Nanobody variants against a PTS IIB subunit

The target was the lactose/cellobiose-specific IIB subunit of a PTS system from Atopobiaceae.

Target sequence: MKKIDLFCSAGMSTSMLANKMQEVADAHGIQVKVEAFSSTAIDFQVEHDTPDCILLGPQVRFSFDDVNAKYGAKIPVGVIESADYGNLNGERVLKMAISLIKRGSTA

Starting nanobody, numbered sequentially along the chain: QVQLQESGGGLVQAGGSLRLSCAASGNLSEYYIIGWYRQAPGKEREFVAGIKDERTKYADSVKGRFTISRDNAKNTVYLQMNSLKPEDTAVYYCAAIPKLFRELYWGQGTQVTVSS

The predicted pose of the binder on its target:
Amino acid sequence: MKKIDLFCSAGMSTSMLANKMQEVADAHGIQVKVEAFSSTAIDFQVEHDTPDCILLGPQVRFSFDDVNAKYGAKIPVGVIESADYGNLNGERVLKMAISLIKRGSTA
Amino acid sequence: QVQLQESGGGLVQAGGSLRLSCAASGNLSEYYIIGWYRQAPGKEREFVAGIKDERTKYADSVKGRFTISRDNAKNTVYLQMNSLKPEDTAVYYCAAIPKLFRELYWGQGTQVTVSS
């Protein structure tokens, strides 16, 4: 089972998006677990309960370079499109995450 | 609101042992992860150990010397530190992510000083 972790500054909207992604995955028999966290929790969560994919919400996209420099060699990191985040488009965000996981890390 | 209170810090000679406690507000079952970070003077805060349910994880620098555990009845997480080295000198912080609001919370820290 692959783990997809979402991180943003506002947890409630991110939790709703994670739930939508999980619904799409379950409906298609895709073996993933999608969870949402505050961006303050990135290091503790990634280092303790390592995900297969890190997705940053649009409000924290400026953290991409730092997060990717720290973790990107082993864990693909992506930024959620503002439109998909705002519309809670779980299908598009899930497809992005799966694509990132399939490209993978060589480590 | 989440409150974390560390205790058990102090001065100890190299090779000695010390046990830190983190008293957490509410029930430990309300937390996703609880663990420990440390910060030595002039350095960034670094992960030491964490516990999620029955799974524990340790930084490479402390593996085999430190043990994290919890007592649900006391709402307390412990860090048993053995074979202490001067390099372990730091302020040790309890850190936690609650299940309901997945945000990182910190305690105020407790000083551990390991003398040669």

All structures and outcomes here were computed predictions, with nothing measured in a laboratory.

1. Versus the starting design, which served as the first reference, Y32->S with I51->N was predicted to bind worse. In CDR1, Y32 had hydrogen-bonded to target E35 and D49 and lain against E35, F37 and Q45, while I51 in CDR2 had only grazed target H48. The variant could not be placed reliably, but serine was probably too short to stand in for tyrosine.

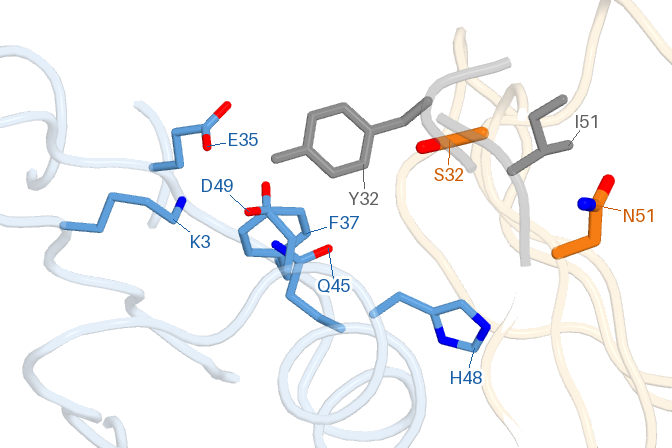
Y32->S and I51->N near target E35, F37, Q45, H48 and D49, with old side chains gray, new ones orange and target residues blue. Here and below, any dashes link polar atoms that lie close in one sampled model; only those that persist from model to model count as bonds in the text.

2. When I34->N, G50->A and L104->P were engineered into the binder, the target was predicted to find it a looser partner. L104 in CDR3 had rested on target helix residues T40, A41 and F44 and made a backbone hydrogen bond to T40, whereas binder I34 and G50 had made little contact. No dependable complex emerged. Proline, which constrains the backbone and lacks an amide hydrogen, may have disturbed that bond.

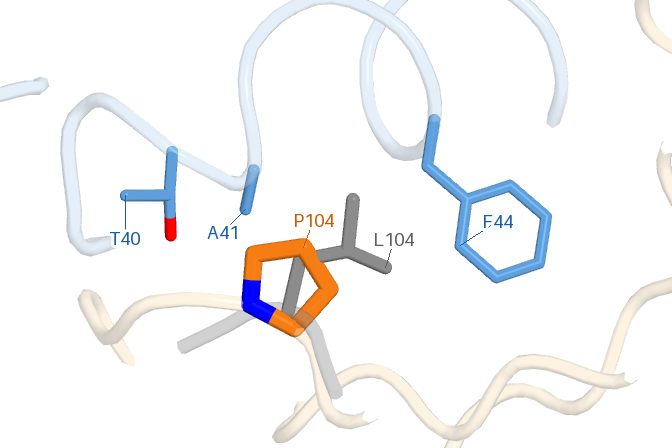
L104->P beside target T40, A41 and F44, with the variant superimposed on the earlier pose.

3. With Y32->F and R55->L applied, predicted binding was reduced. Phenylalanine lacked the hydroxyl that binder Y32 had offered to target E35 and D49, and leucine could not reproduce the salt bridge from R55 in CDR2 to target D49. Depriving these acids of polar partners was a plausible cause, although the variant's placement was uncertain.

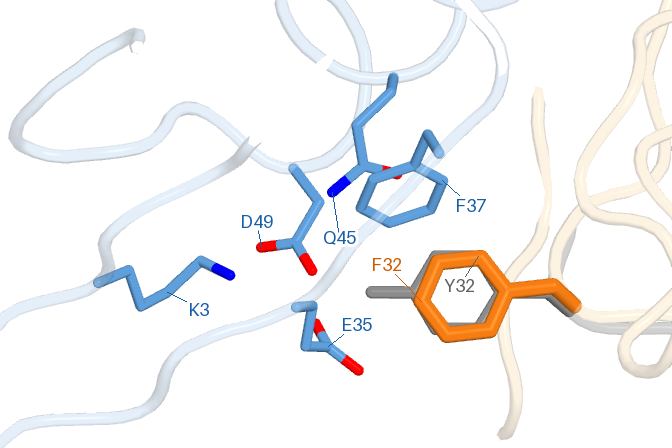
Y32->F among target E35, F37, Q45 and D49.

4. The thing to know about I33->A with I34->M was that the pair greatly strengthened the predicted interaction. In CDR1, A33 still met target F44 and H48, and M34 stayed as marginal to the interface as I34. Framework F47 gained contact with target E47 and H48, while binder Y32 let go of target Q45 and D49, and binder K52 lost its backbone hydrogen bond to target H48. The smaller residue at 33 may have let the target helix settle against the framework, but neither replacement was tested alone. This variant became the reference.

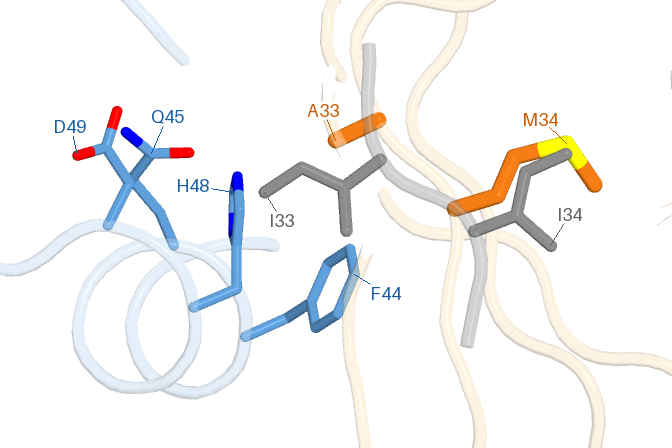
I33->A and I34->M near target F44, Q45, H48 and D49.

5. Carrying P98->D, L100->A and F101->T, the binder was expected to attach more firmly. None of these CDR3 positions touched the target consistently, before or after. Neighbouring R102, however, gained packing against target A36 and a hydrogen bond to its backbone. The benefit was therefore probably indirect, perhaps through a loop shape better matched to the target strand. All three replacements were carried into the new reference.

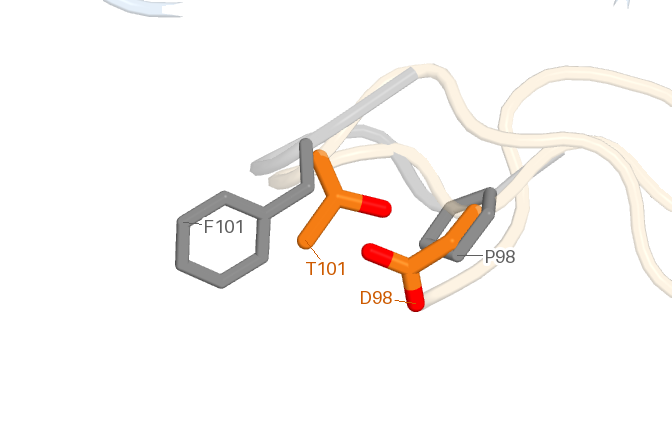
F101->T and P98->D, with no target residue near enough to be drawn.

6. Versus that reference, the combination of A33->N, E103->D and L104->M was predicted to bind far worse. Binder A33 had fitted against target F44 and H48, E103 against target S38, and L104 against target T40, A41 and F44. The variant had no trustworthy pose. A larger, polar asparagine may have suited the target's rings poorly, though the CDR3 replacements could also have contributed.

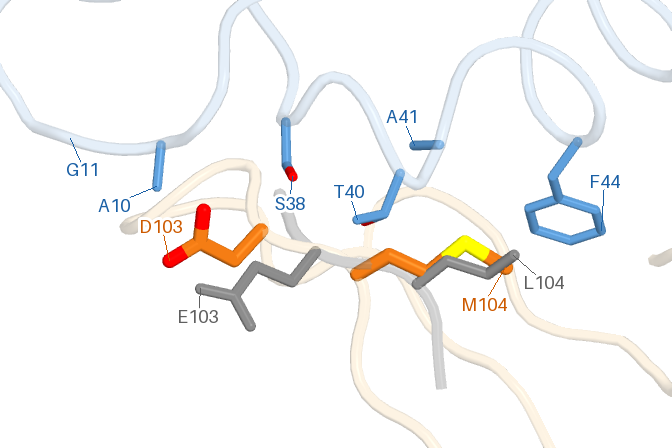
L104->M and E103->D near target S38, T40, A41 and F44.

7. When Y32->F and L104->I were built in, the target was predicted to find the binder a looser partner. I104 kept the contacts of leucine, including the backbone bond to target T40. F32 still lay against target E35 and F37 but made no hydrogen bond, and binder R102 lost its salt bridge to E35. With the packing preserved, poorer pairing of that carboxylate seemed the likelier cause.

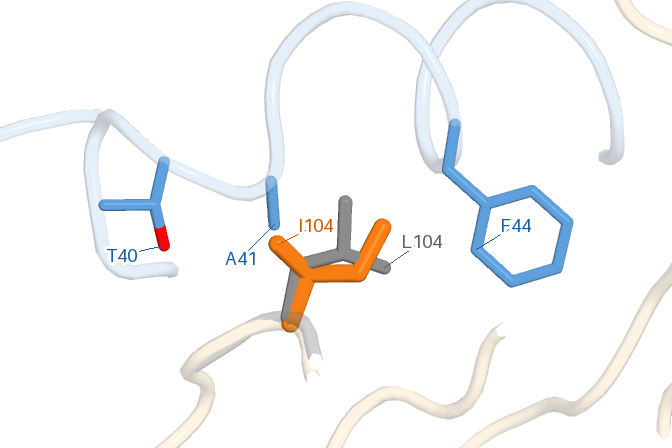
L104->I beside target T40, A41 and F44.

8. With G50->Y and L104->Y applied, modelled binding was sharply reduced. G50 in CDR2 had just brushed target F44 and H48, and L104 had covered the helix at target T40, A41 and F44. No reliable arrangement was found. A bulky tyrosine at either position may have crowded the helix.

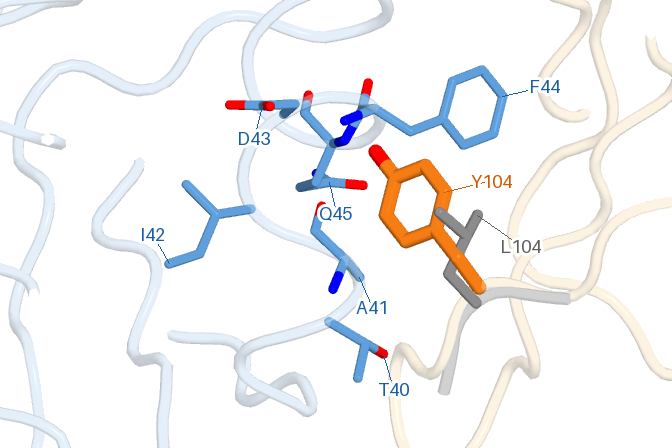
L104->Y near target T40, A41 and F44, with the variant overlaid on the earlier pose.

9. The point to note about G35->L, R102->I and L104->M was that together they greatly weakened the predicted interaction. Binder R102 had run along the target strand, forming a salt bridge with E35, bonding to the backbones of A36 and S38, and lying against A36 and F37. Isoleucine offered neither its charge nor its side-chain hydrogen bonding, and leucine at binder position 35 added bulk near target F44. Without a credible pose, either explanation remained conjecture.

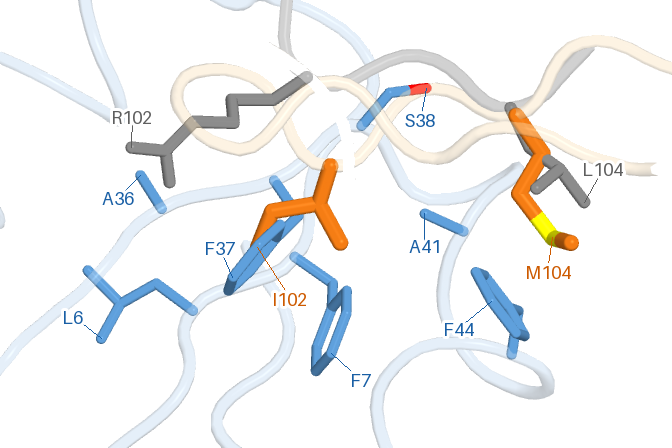
R102->I and L104->M near target A36, F37, S38 and F44, with the variant set on the earlier pose.

10. Carrying K52->P and I97->T, the binder was expected to attach much less firmly. K52 in CDR2 had leaned on target H48, and I97 in CDR3 had nestled among target F37, A41, F44 and Q45. The new contacts could not be established. Threonine presumably filled this largely nonpolar site less well, and proline may have distorted CDR2.

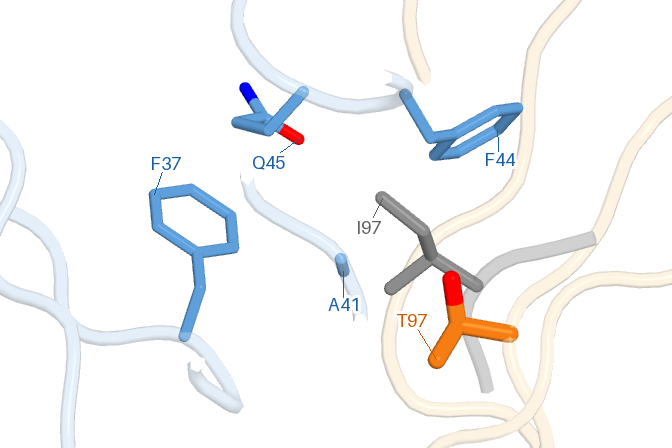
I97->T among target F37, A41, F44 and Q45.

11. Versus the reference, Y32->H with E103->Y was predicted to bind worse. H32 stayed on target F37 but hydrogen-bonded to Q45 in place of E35. Y103 kept contact with target S38 and reached T40 and the backbone of S9. Binder K52 traded target H48 for a salt bridge with D49, and binder R102 lost its bond to the target A36 backbone. The new contacts apparently did not repay those surrendered.

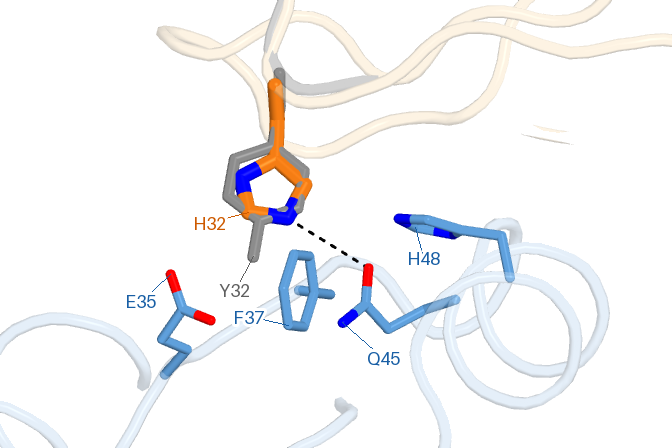
Y32->H near target E35, F37, Q45 and H48.

12. When Y32->I, G35->D and R102->I were introduced, the target was predicted to find the binder a much looser partner. The nanobody took a different pose, with I32 on target S13, Y85 and L88, D35 bonded to the backbone of target G11 and M12, and I102 on target P58 and S82. Replacing the polar partners of target E35 and putting a charge near target F44 had probably made the original site unfavorable.

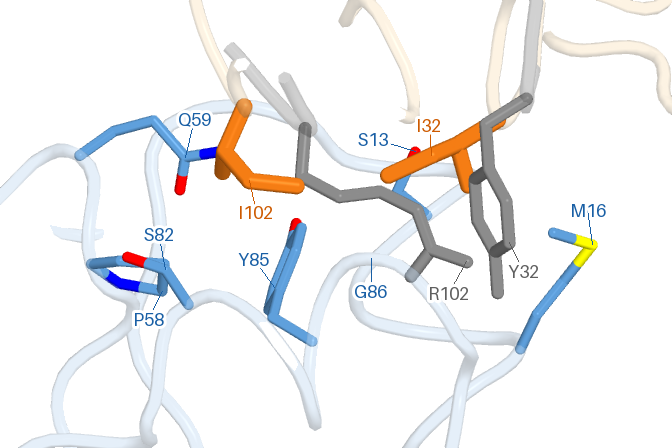
R102->I and Y32->I near target S13, P58, S82 and Y85, with the earlier binder superimposed on the variant's pose.

13. With G35->I and G50->S applied, predicted binding fell steeply. Both binder glycines had made only glancing contact, G35 with target F44 and G50 with target F44 and H48, yet the variant had no convincing placement. Their value may have lain in leaving room for those rings, or in allowing a backbone shape that other residues resisted.

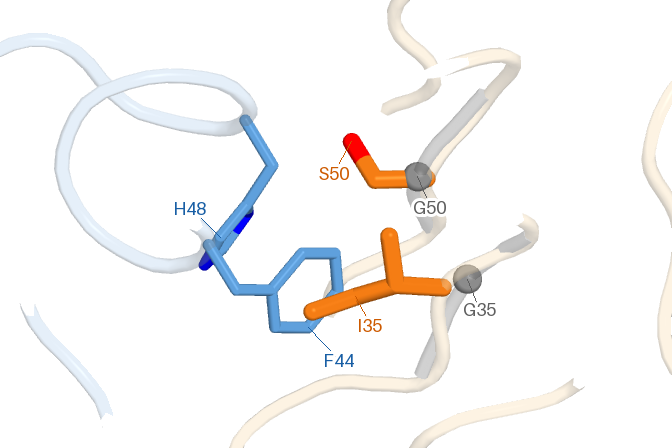
G50->S and G35->I beside target F44 and H48, with the variant overlaid on the earlier pose.

14. The thing to know about Y32->K with G35->L was that the pair severely weakened the modelled interaction. Lysine might in principle have paired with target E35, but it lacked the ring that binder Y32 had laid against target F37. Leucine again put bulk near target F44. The complex was too uncertain to show which mattered more.

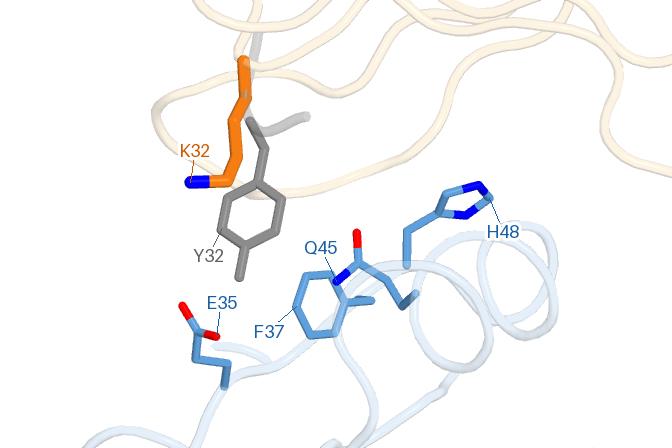
Y32->K near target E35, F37, Q45 and H48.

15. Carrying Y32->V, I97->F and L104->A, the binder was expected to attach far less firmly. V32 made no lasting contact, F97 no longer met target Q45, and A104 kept its backbone bond to target T40 but fell short of F44. Framework Y37 lost its hydrogen bond to the target F44 backbone, framework F47 came off that residue, and binder A33 left target H48. New contacts with target T40, E47 and K70 apparently could not offset the loosened enclosure of F44 and the other losses.

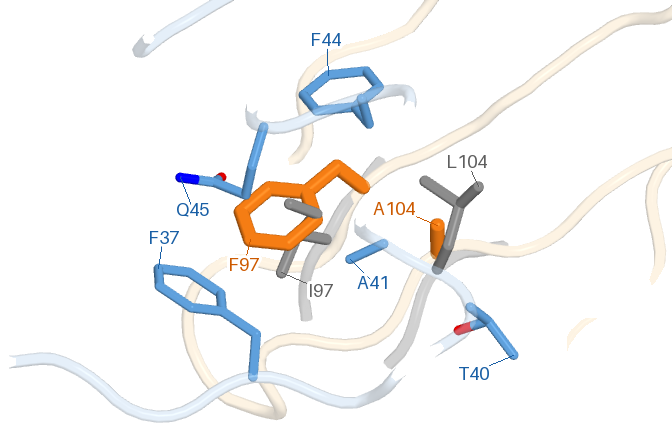
I97->F and L104->A among target F37, T40, A41, F44 and Q45.

16. Versus the reference, the set Y32->F, R102->L and L104->Y was predicted to bind far worse. It removed both the hydroxyl and the positive charge that had engaged target E35, and it enlarged the side chain facing target T40, A41 and F44. No reliable pose was obtained, but the result was consistent with rounds 7 and 8.

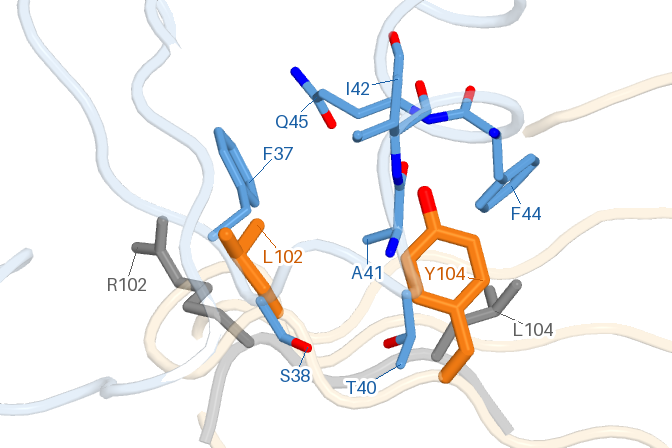
R102->L and L104->Y near target F37, S38, T40 and F44, with the variant set on the earlier pose.

17. When G50->N and K57->D were engineered in, the target was predicted to find the binder a far looser partner. K57 in CDR2 had hydrogen-bonded to the backbone of target E47 and rested on H48. Aspartate could not donate such a bond from its side chain and may have been repelled by target E47 and D49, while asparagine may have crowded target H48. The variant's position remained unresolved.

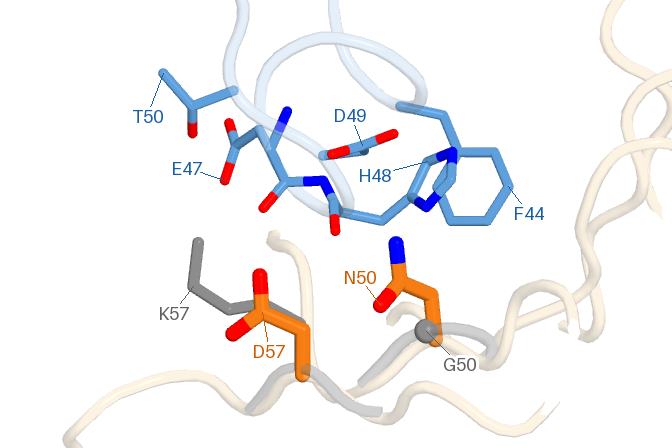
K57->D and G50->N near target F44, E47, H48 and D49, with the variant superimposed on the earlier pose.

18. With K57->Q, R102->M and L104->F applied, computed binding was greatly reduced. Methionine could not preserve the salt bridge from binder R102 to target E35, glutamine removed a positive charge near target E47, and phenylalanine presented a broader shape to the target helix. Any of these could have contributed, and there was no dependable structure to distinguish them.

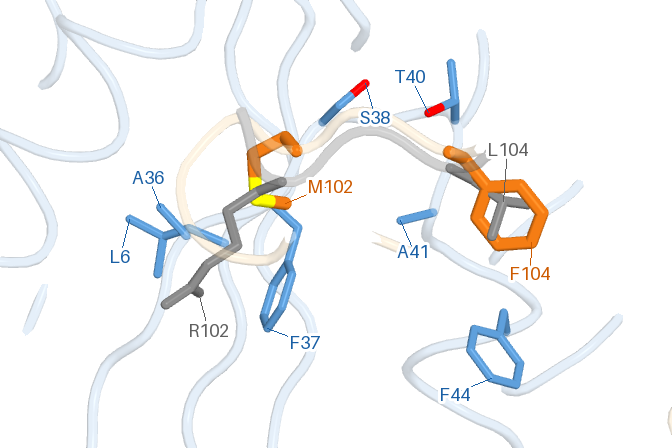
R102->M and L104->F near target A36, F37, S38, T40 and F44, with the variant overlaid on the earlier pose.

19. The point to note about Y32->M, A33->V and K52->R was that they greatly weakened the predicted interaction. M32 retained only target F37, while V33 still met target F44 and H48. R52 stayed on target H48 and formed a salt bridge with E35, but binder R102 lost its own bridge to E35 and its packing on target A36. Binder E103 gained hydrogen bonds to target S38 and T40, and binder A95 touched target F44. Supplying E35 with a different partner seemed insufficient, and the reference stood.

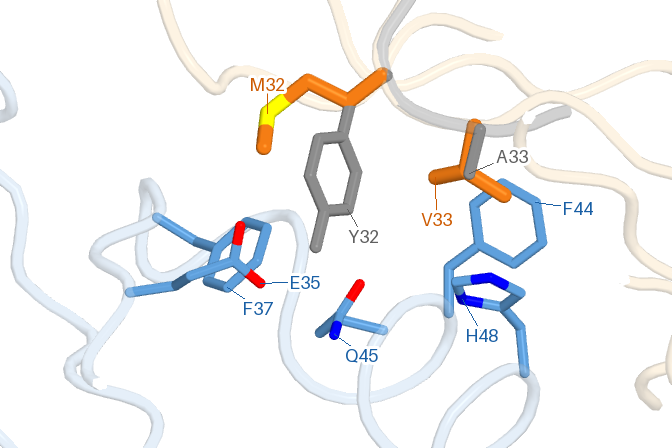
Y32->M and A33->V near target E35, F37, F44 and H48.

The best design was that of round 5, which combined I33->A, I34->M, P98->D, L100->A and F101->T. It was predicted to bind far better than the starting nanobody, through a confidently modelled interface.

Final sequence: QVQLQESGGGLVQAGGSLRLSCAASGNLSEYYAMGWYRQAPGKEREFVAGIKDERTKYADSVKGRFTISRDNAKNTVYLQMNSLKPEDTAVYYCAAIDKATRELYWGQGTQVTVSS

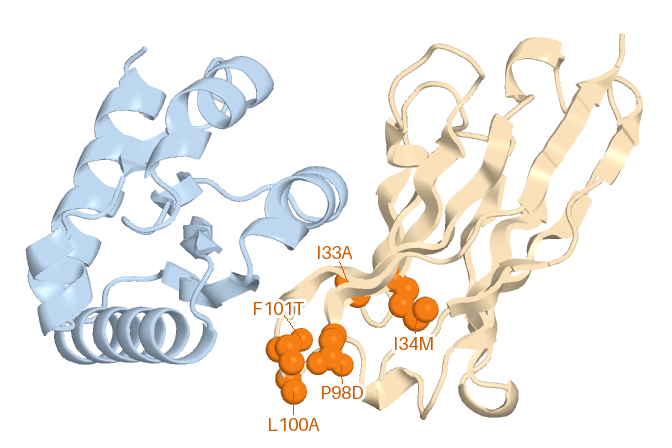
The whole final complex, with the target pale blue, the binder pale orange and side chains that differ from the start as orange spheres.

The predictions favored a binder that enclosed target F44 and H48 while holding the adjacent strand from E35 to S38. Around the helix, this meant aromatic framework residues at binder Y37 and F47, medium-sized aliphatic side chains at I97 and L104, and very small residues at A33, G35 and G50. Binder K52 and K57 lay against target H48, with K57 also bonding to the target E47 backbone. Along the strand, the preferred binder residues were Y32, whose ring met target F37 and whose hydroxyl suited E35, and R102, which combined a salt bridge with hydrogen bonds to the target backbone. Binder E103 rested on target S38, and D98, A100 and T101 were favored as a group without steady contacts of their own.

The predictions disfavored variants that enlarged the small residues, took Y32 or R102 away from target E35, reshaped I97 or L104, or put an acid at binder position 57, even when new contacts appeared elsewhere. Because every round changed several residues, each preference at a single position remained an inference.